Interviewer: What surface of the target does the binder cover?

Designer: It lies across several strands of a bacterial DUF1579 domain-containing protein and the loops beside them, a largely nonpolar patch with some polar and charged residues. Every structure and outcome here is a computed prediction of the interface, with no laboratory measurement behind it.

Interviewer: The target sequence is: MALIAPAFASGSAAATASPAPPAEAAKPAARPTQGRPDPVAMMAAQKQAIAPLAFMDGEWRGTASTTLPDGSKHVLTQTERVGSFLDGSVKVIEGRGYEADGRVGFNALGIVYFDNARKALRFQAHAMGNSGEYSFKQTADGFVWEIPAGPMTIRYTATIKGGEWHEVGDRVIPGAPDVRFFEMNLKRIGDSSWPAADAVAQE

The starting antibody Fv, numbered sequentially along each chain, is: VH: QVQLVQSGAEVKKPGASVKVSCKASGYNFLSYTSVWVRQAPGQGLEWMGDLTLYNGRTFYSENFKGRVTMTRDTSTSTVYMELSSLRSEDTAVYYCARFDFLKRIIDHWGQGTLVTVSS VL: DIQMTQSPSSLSASVGDRVTITCQASQDIGVYLSWYQQKPGKAPKLLIYYAKFLADGVPSRFSGSGSGQDYTLTISSLQPEDFATYYCLQTQITPYTFGQGTKLEIK

Predicted structure:
């Protein structure tokens, strides 16, 4: 997954906006007639929403390219590690981008989860000292996730099939052509080692 | 309450250097680009260059390339602009500004620092 | 480099007038044009970004339009506090460039 920070690492208009207006709250509650959600049903809904994202699982390596303000491109060696936590209730992604000299120029953690109140997938991301929560939608061959920034939206569109992860980032402004600024091409290099640690034993 | 607070006015002789500081507060310093813009008396605004704060990457205007250096101190959320080999035509107000690279706009400005170059 | 040419260089108008300031780019800059207001002795203030969107706290009498190479800032009913110099800025590609400015004087 192209997490927000490849754009940070390159100095382009990157993903950490000023805080968006607060994420849409759950609609103003009409109080439920019963007062308590069923935890078993909510956990099942989470697992059901996350299970179709299994195609993301694994360890991935390739390139991430970002267009700089002068029109030139900055390229990182990009890795992604993807796995599931909470018995399949959340998907966790670690992105890491390496400069040509081997220094880590980007490192990010993302969590895809199902928001029962919104009945939608969400993406929580942490990178470069910033945190945000964004929309996430599965598509036929991948996903789309978006960062709002006033009337502009940064849209990342991923296609994952045949062991290849292609992801692009566009600046989307109503009434203007989309502007491509980011492209990532990864190959799957193995199964995910995530979670790396076994559960803490009962005894 | 985004704030950009610049160092005070300076008087310099031709051939000297000046280093203007700009301390940022009220936002995530590393998430933005610092832009420097100058304005000579009675004149328009001139972009001097920018500094991307998380990685130190700079882009300088050719008009100042070789004479301008922009640096940051991430531990104090402070950026610096140094202009060397000063001339009388470098007399201007120097602004630091916050560039939102998602929106591609300058959304906040410092108060400006008057640099006067005179013999 | 992209040159930004503003017209007029200066103008005088009366309170209540509709005022139009134009900005022309030497090449296509899409929507990456912003407008700034600067009052004497003060730092510039963002008015408009993406050619047409008002920055927070900017009165609705200000509006912007245009795309590509030709852009317009309009003040629909001029107020005394609108005496200032106005600048356009392109941020499509570095070097970022300002227009030369338009000085607006209130009669």
């Amino acid at each position: 997954m192209a997490l927000i920070a490849p754009a940070f690492a390159s100095g382009s208009a990157a993903a950490t906006a000023s805080p968006a207006p607060p994420a849409e709250a759950a609609k103003p509650a009409a109080r439920p007639t019963q007062g308590r959600p069923d935890p078993v049903a909510m956990m099942a809904a989470q697992k059901q929403a996350i299970a179709p994202l299994a195609f993301m699982d694994g360890e991935w390596r390739g390139t991430a390219s970002t267009t700089l303000p002068d029109g030139s491109k900055h390229v990182l060696t990009q890795t992604e590690r993807v796995g599931s936590f909470l018995d399949g209730s959340v998907k966790v992604i670690e992105g890491r981008g390496y400069e040509a000299d081997g220094r880590v120029g980007f490192n990010a953690l993302g969590i895809v989860y199902f928001d029962n109140a919104r009945k939608a997938l969400r993406f929580q991301a942490h990178a470069m000292g910033n945190s945000g929560e964004y929309s996430f939608k599965q598509t036929a061959d991948g996903f789309v996730w978006e960062i709002p920034a006033g009337p502009m939206t940064i849209r990342y569109t991923a296609t994952i099939k045949g062991g290849e992860w292609h992801e692009v980032g566009d600046r989307v402004i109503p009434g203007a052509p989309d502007v491509r600024f980011f492209e990532m091409n990864l190959k799957r290099i193995g199964d995910s080692s995530w979670p790396a640690a076994d559960a803490v034993a009962q005894e | 309450q985004v704030q950009l607070v610049q160092s005070g006015a300076e008087v310099k002789k031709p051939g000297a250097s000046v280093k203007v500081s700009c301390k940022a507060s009220g936002y995530n310093f590393l998430s933005y680009t610092s832009v420097w813009v100058r304005q000579a008396p009675g004149q328009g605004l001139e972009w001097m260059g920018d500094l991307t704060l998380y990685n130190g990457r700079t882009f300088y205007s050719e008009n100042f390339k070789g004479r301008v250096t922009m640096t940051r101190d991430t531990s104090t959320s402070t950026v610096y602009m140094e202009l060397s080999s000063l001339r009388s035509e470098d007399t201007a107000v120097y602004y630091c500004a916050r560039f939102d690279f998602l929106k591609r706009i300058i959304d906040h400005w410092g108060q400006g620092t008057l640099v006067t170059v005179s013999s | 480099d992209i040159q930004m040419t503003q017209s007029p260089s200066s103008l005088s108008a009366s309170v209540g007038d509709r005022v139009t300031i134009t900005c022309q780019a030497s090449q296509d800059i899409g929507v990456y044009l912003s407008w700034y207001q600067q009052k004497p002795g003060k730092a510039p203030k963002l008015l408009i970004y993406y050619a047409k969107f008002l920055a927070d706290g900017v009165p609705s009498r200000f509006s912007g339009s245009g795309s590509g190479q030709d852009y317009t800032l309009t003040i629909s009913s001029l107020q005394p506090e609108d005496f200032a110099t106005y600048y356009c800025l392109q941020t499509q590609i570095t070097p970022y460039t300002f227009g030369q400015g338009t000085k607006l004087e209130i009669k």

What does changing heavy-chain tyrosine 54 to asparagine do?

Designer: It is predicted to be harmless, but no improvement. This CDR-H2 tyrosine rests against target Met128, whereas asparagine hydrogen-bonds to the backbone of target Phe8. The binder shifts, gaining contact with target Pro69 but losing a hydrogen bond to His74 and contact with Ala176. The trades may cancel, and the starting design remains the current lead.

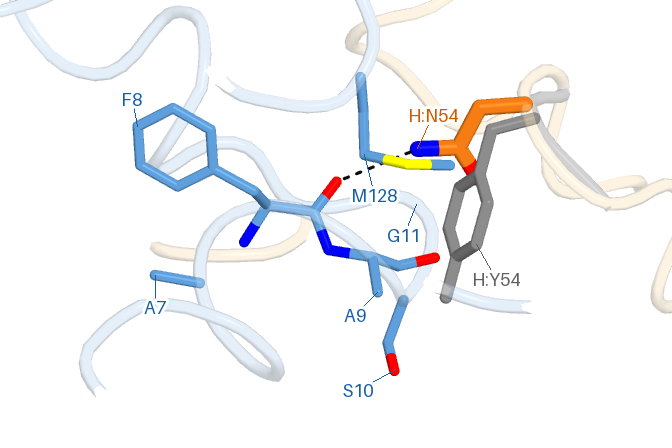
Heavy-chain tyrosine 54 to asparagine near target Phe8 and Met128, with the old side chain gray, the new one orange and target residues blue. Here and below, any dashes link polar atoms that lie close in one sampled model; only those that persist from model to model count as bonds in the text.

Interviewer: How about light-chain tyrosine 50 to arginine?

Designer: That brings a large predicted loss. The CDR-L2 tyrosine lies against target Pro151, Met152 and Ile173, and with arginine the complex has no reliable placement. I infer that a flexible, charged side chain is a poor substitute for a ring on this greasy patch. Tyrosine stays.

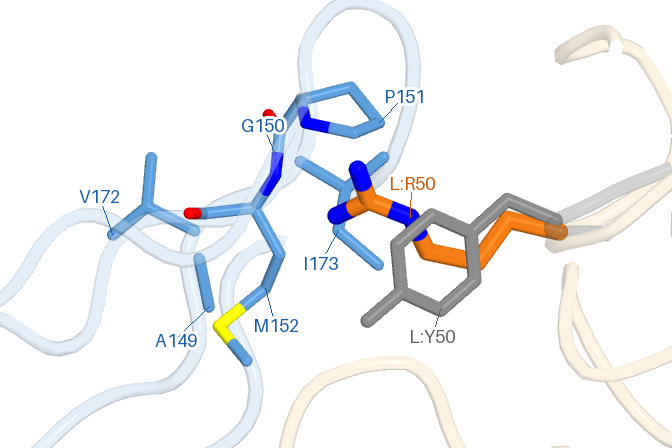
Light-chain tyrosine 50 to arginine, overlaid on the earlier design's pose, near target Pro151, Met152 and Ile173.

Interviewer: The next step pairs heavy-chain arginine 104 to lysine with light-chain threonine 94 to isoleucine. What happens?

Designer: The variant is expected to be a stronger binder and becomes the current lead. In CDR-H3, lysine still puts a positive charge near target Arg171, but now also packs against it. In CDR-L3, isoleucine keeps the backbone hydrogen bond and packing with target Pro69 and extends to Asp70. The backbone of heavy-chain Phe101 also gains a hydrogen bond to Arg171. Closer fit at either site could explain the result, so neither change gets individual credit.

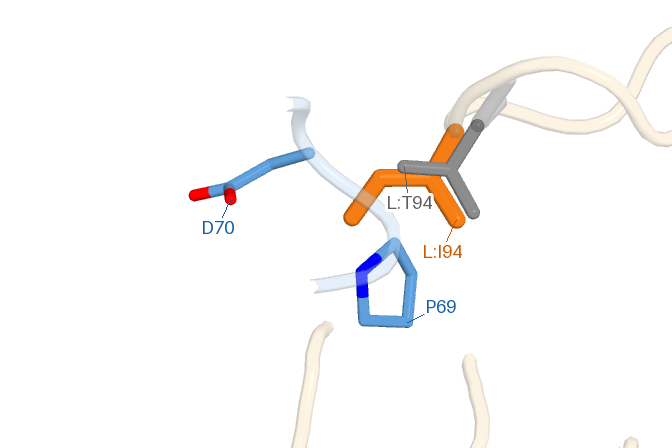
Light-chain threonine 94 to isoleucine beside target Pro69 and Asp70.

Interviewer: And light-chain isoleucine 94 to valine?

Designer: Predicted binding is essentially unchanged. Valine keeps the backbone bond to target Pro69 and the packing on Pro69 and Asp70, although heavy-chain Asn28 loses its packing against target Asn130. A shorter branched side chain seems sufficient here. The current lead keeps isoleucine.

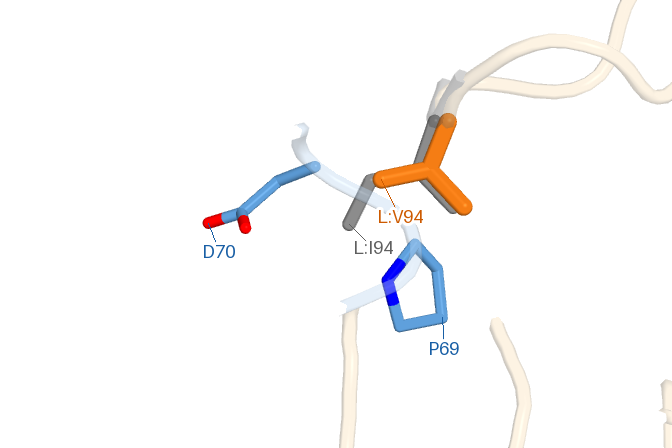
Light-chain isoleucine 94 to valine beside target Pro69 and Asp70.

Interviewer: What comes of light-chain tyrosine 32 to histidine?

Designer: It is computed to be unfavorable, so it is dropped. In the current lead, this CDR-L1 tyrosine only grazes target Arg171 and Val179, and histidine makes no consistent contact at all. Its smaller, more polar ring is probably less suited to valine and the hydrocarbon stem of arginine.

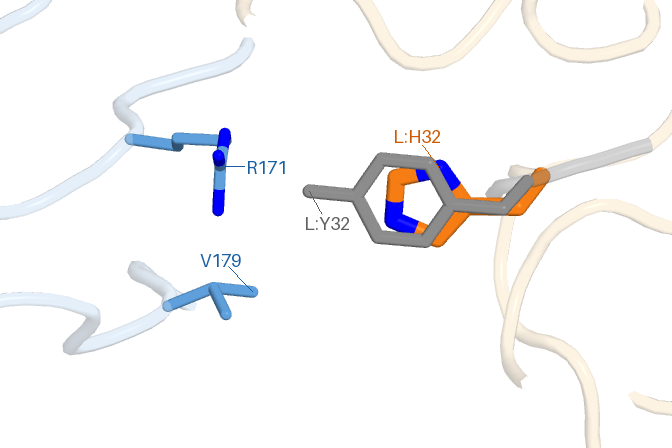
Light-chain tyrosine 32 to histidine near target Arg171 and Val179.

Interviewer: Where does light-chain glutamine 92 to arginine leave things?

Designer: With a predicted loss, so glutamine stays. Neither side chain at this CDR-L3 position touches the target consistently, and the contacts don't explain the result.

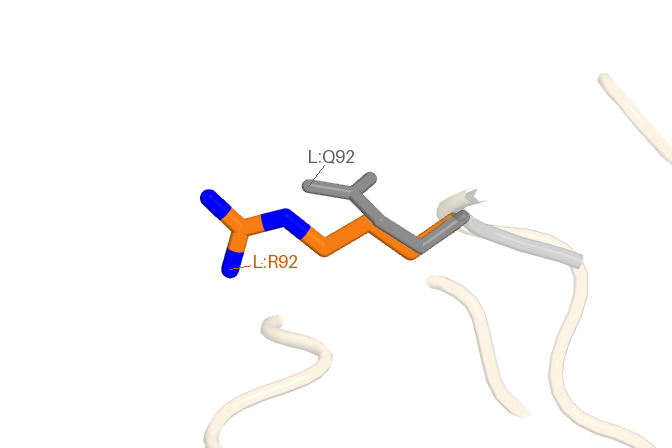
Light-chain glutamine 92 to arginine, with no target residue close enough to be drawn.

Interviewer: What about heavy-chain tyrosine 32 to phenylalanine?

Designer: The change is computed to be neutral and is not carried forward. This CDR-H1 tyrosine just brushes target Gly11, and removing its hydroxyl leaves no lasting contact. That faint touch apparently contributes little.

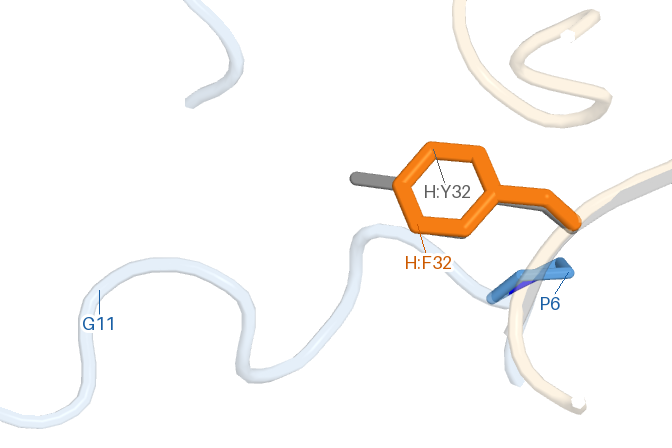
Heavy-chain tyrosine 32 to phenylalanine near target Pro6 and Gly11.

Interviewer: How does light-chain tyrosine 96 to arginine fare?

Designer: It is predicted to be harmful. Both residues at this CDR-L3 position only skim target Pro69, and heavy-chain Tyr32 even gains contact with target Ser12, so the contacts offer no clear cause. Position 96 often lies where the antibody's chains meet, and a charge might disturb that junction. The current lead stands.

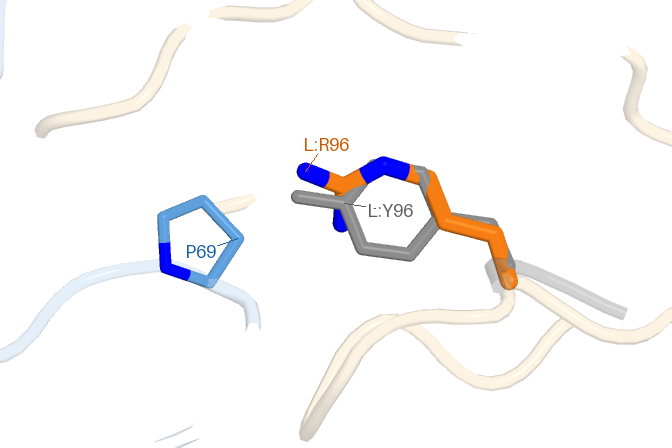
Light-chain tyrosine 96 to arginine near target Pro69.

Interviewer: Suppose light-chain phenylalanine 53 to alanine comes together with light-chain isoleucine 94 to valine?

Designer: That design is expected to be a weaker binder, and neither change is kept. The CDR-L2 phenylalanine packs against target Pro151, which alanine hardly reaches. Valine preserves the contacts with target Pro69 and Asp70, and heavy-chain Leu102 picks up target Phe181. Since valine alone makes little difference in the same lead, the missing ring is the likelier cause. Aromatic faces generally sit well against proline.

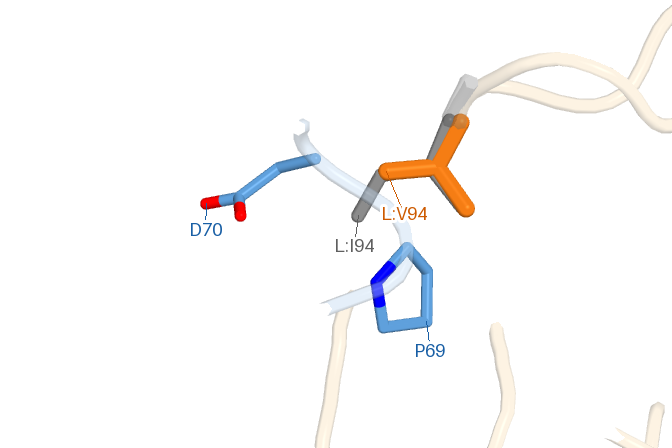
Light-chain isoleucine 94 to valine, one of this step's paired changes, beside target Pro69 and Asp70.

Interviewer: What does heavy-chain tyrosine 54 to phenylalanine give?

Designer: Neither a predicted gain nor a loss. Phenylalanine leans on target Met128 as tyrosine does, which suggests the hydroxyl is dispensable. The current lead keeps tyrosine.

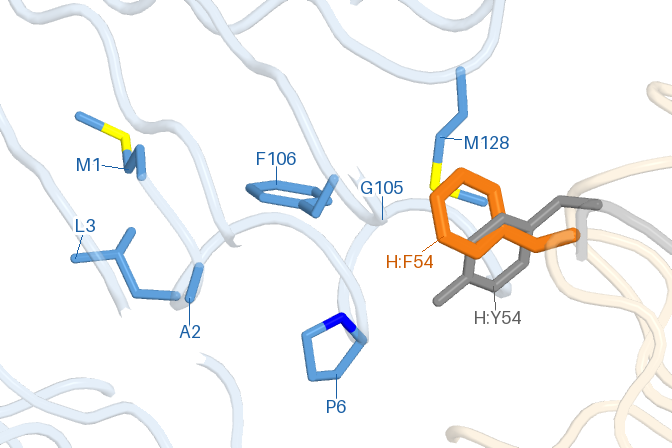
Heavy-chain tyrosine 54 to phenylalanine near target Pro6, Phe106 and Met128.

Interviewer: And heavy-chain leucine 102 to phenylalanine?

Designer: This is computed to be favorable, and it joins the current lead. The CDR-H3 leucine contacts target Ala7 and Ile154, while its backbone hydrogen-bonds to Arg171. Phenylalanine keeps Ile154 and that bond, exchanges Ala7 for Pro6, and reaches Phe181. Next door, heavy-chain Phe101 settles against target Thr66. The larger ring probably fills this hydrophobic space more completely.

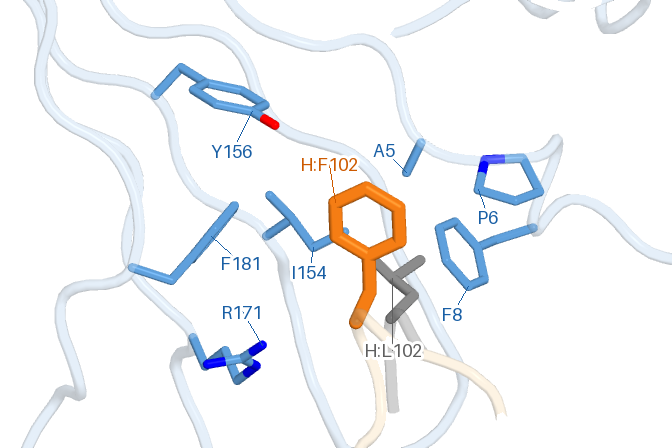
Heavy-chain leucine 102 to phenylalanine among target Pro6, Ile154, Arg171 and Phe181.

Interviewer: What does heavy-chain tyrosine 54 to asparagine do in this background?

Designer: Again the prediction hardly moves, and tyrosine stays. This time asparagine retains contact with target Met128, packs against Pro6 and hydrogen-bonds to its backbone. Heavy-chain Asp100 gains a hydrogen bond to target Ser12, and heavy-chain Phe102 touches target Ser10. These additions all involve the target's N-terminal stretch, which may be too flexible to reward them.

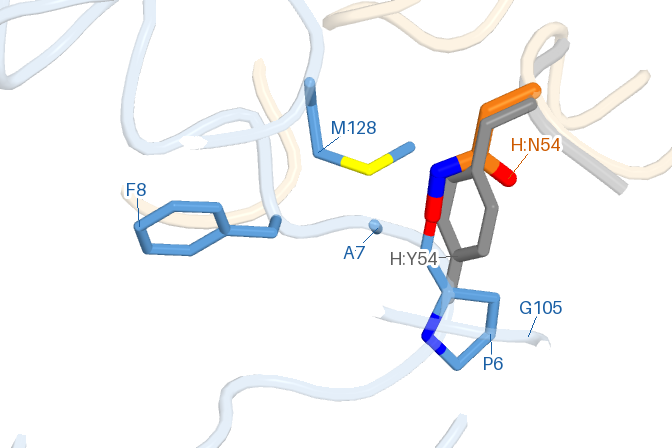
Heavy-chain tyrosine 54 to asparagine near target Pro6, Phe8 and Met128.

Interviewer: What follows from heavy-chain serine 31 to methionine plus heavy-chain aspartate 50 to arginine?

Designer: The pair is predicted to be severely harmful and is discarded. Beforehand, the CDR-H1 serine hydrogen-bonds to target Asn130, and the CDR-H2 aspartate lightly touches target Pro69. Afterward, the binder cannot be positioned with any certainty. Methionine lacks serine's hydroxyl, while arginine adds bulk and reverses a charge. Either or both could be responsible.

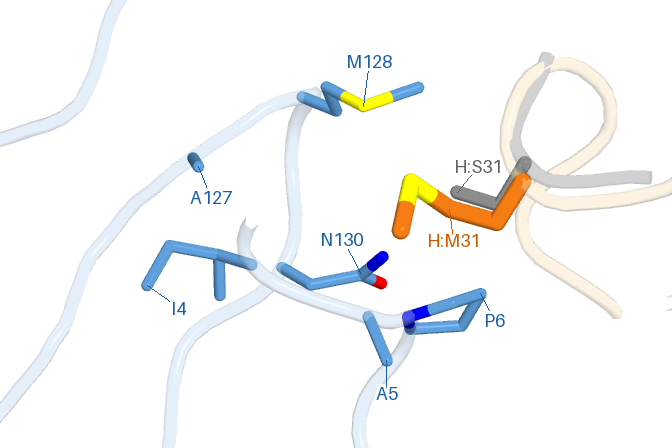
Heavy-chain serine 31 to methionine, overlaid on the earlier design's pose, near target Met128 and Asn130.

Interviewer: How does light-chain tyrosine 32 to phenylalanine turn out?

Designer: It gives a predicted gain and is carried into the current lead. Tyrosine sits at the fringe of target Arg171, Ile173 and Val179, whereas phenylalanine packs against them. Losing the hydroxyl presumably lets the ring settle closer. Together with the histidine result, this suggests a preference for a nonpolar ring.

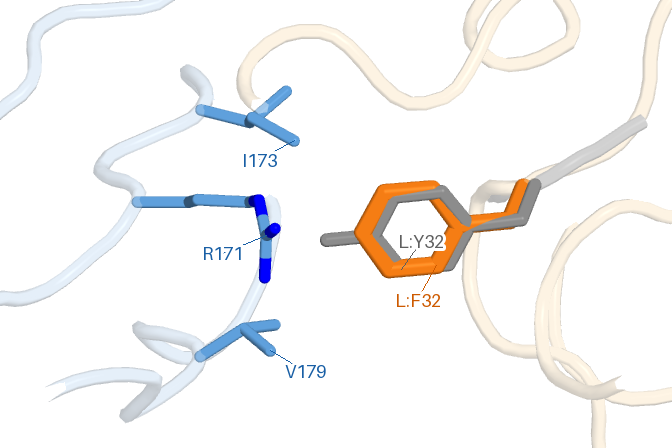
Light-chain tyrosine 32 to phenylalanine beside target Arg171, Ile173 and Val179.

Interviewer: What about heavy-chain aspartate 50 to glutamate?

Designer: It is predicted to be harmless, without benefit. Glutamate keeps the negative charge, and its extra length turns a glancing touch on target Pro69 into packing. That seems to add little, and aspartate remains.

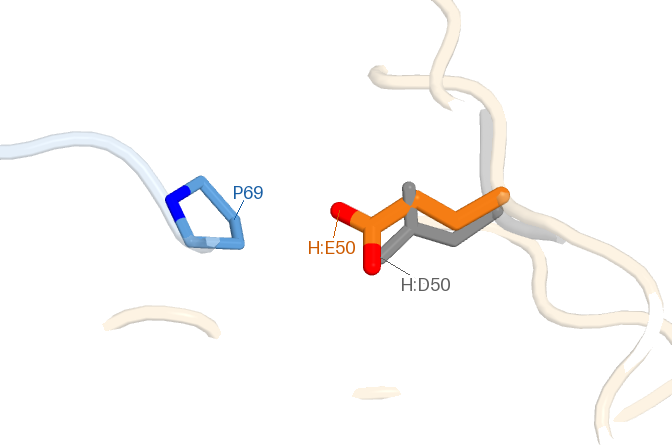
Heavy-chain aspartate 50 to glutamate near target Pro69.

Interviewer: And light-chain isoleucine 94 to proline?

Designer: That variant is expected to be a much weaker binder, so isoleucine stays. Proline still touches target Asp70 but loses both the packing and the backbone hydrogen bond with Pro69. Heavy-chain Phe59 comes away from target Leu68 and Pro69, and heavy-chain Arg57 loses its hydrogen bond to target His74. New contacts from heavy-chain Asn55 to target His74 and heavy-chain Phe101 to target Thr67 apparently don't compensate. Proline lacks the backbone NH that threonine, isoleucine and valine share, which plausibly unsettles the hold on this target loop.

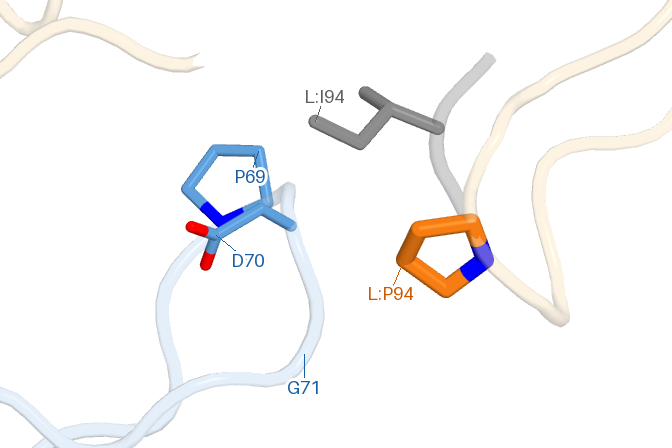
Light-chain isoleucine 94 to proline near target Pro69, Asp70 and Gly71.

Interviewer: Which design comes out best overall?

Designer: The one combining heavy-chain leucine 102 to phenylalanine and arginine 104 to lysine with light-chain tyrosine 32 to phenylalanine and threonine 94 to isoleucine. It shows a large predicted gain over the start, and its interface is modelled with confidence.

Its sequence is: VH: QVQLVQSGAEVKKPGASVKVSCKASGYNFLSYTSVWVRQAPGQGLEWMGDLTLYNGRTFYSENFKGRVTMTRDTSTSTVYMELSSLRSEDTAVYYCARFDFFKKIIDHWGQGTLVTVSS VL: DIQMTQSPSSLSASVGDRVTITCQASQDIGVFLSWYQQKPGKAPKLLIYYAKFLADGVPSRFSGSGSGQDYTLTISSLQPEDFATYYCLQTQIIPYTFGQGTKLEIK

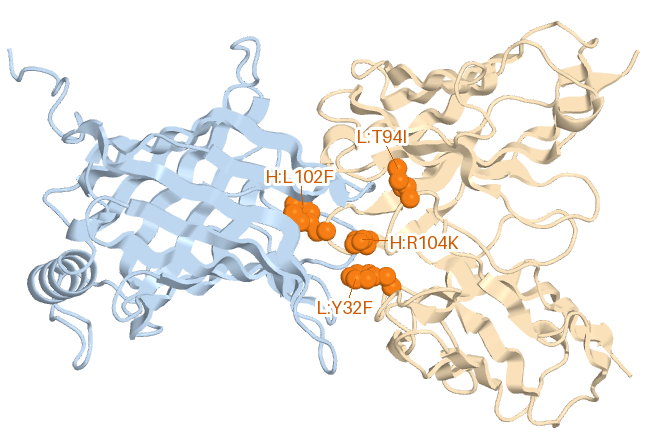
The whole final complex, with the target pale blue, the binder pale orange and side chains that differ from the start as orange spheres.

Interviewer: So what does this target want from a binder?

Designer: The predictions favor aromatic rings on its nonpolar patches: phenylalanine at heavy-chain 102 against target Ile154 and Phe181, phenylalanine at light-chain 32 against target Arg171, Ile173 and Val179, and light-chain Tyr50 and Phe53 over target Pro151. At light-chain 94 they favor isoleucine or valine, with the backbone free to bond to target Pro69.

Heavy-chain Arg57 and Phe59 help hold the target stretch from Leu68 to His74, and heavy-chain Asn28 and Ser31 hydrogen-bond to target Asn130, though none is varied alone. Heavy-chain 54 tolerates either a ring or asparagine, and heavy-chain 50 accepts either acid.

The predictions argue against arginine at light-chain 50, 92 or 96, histidine at light-chain 32, proline at light-chain 94, and the pairing of methionine at heavy-chain 31 with arginine at heavy-chain 50. Removing the ring at light-chain 53 is probably also best avoided.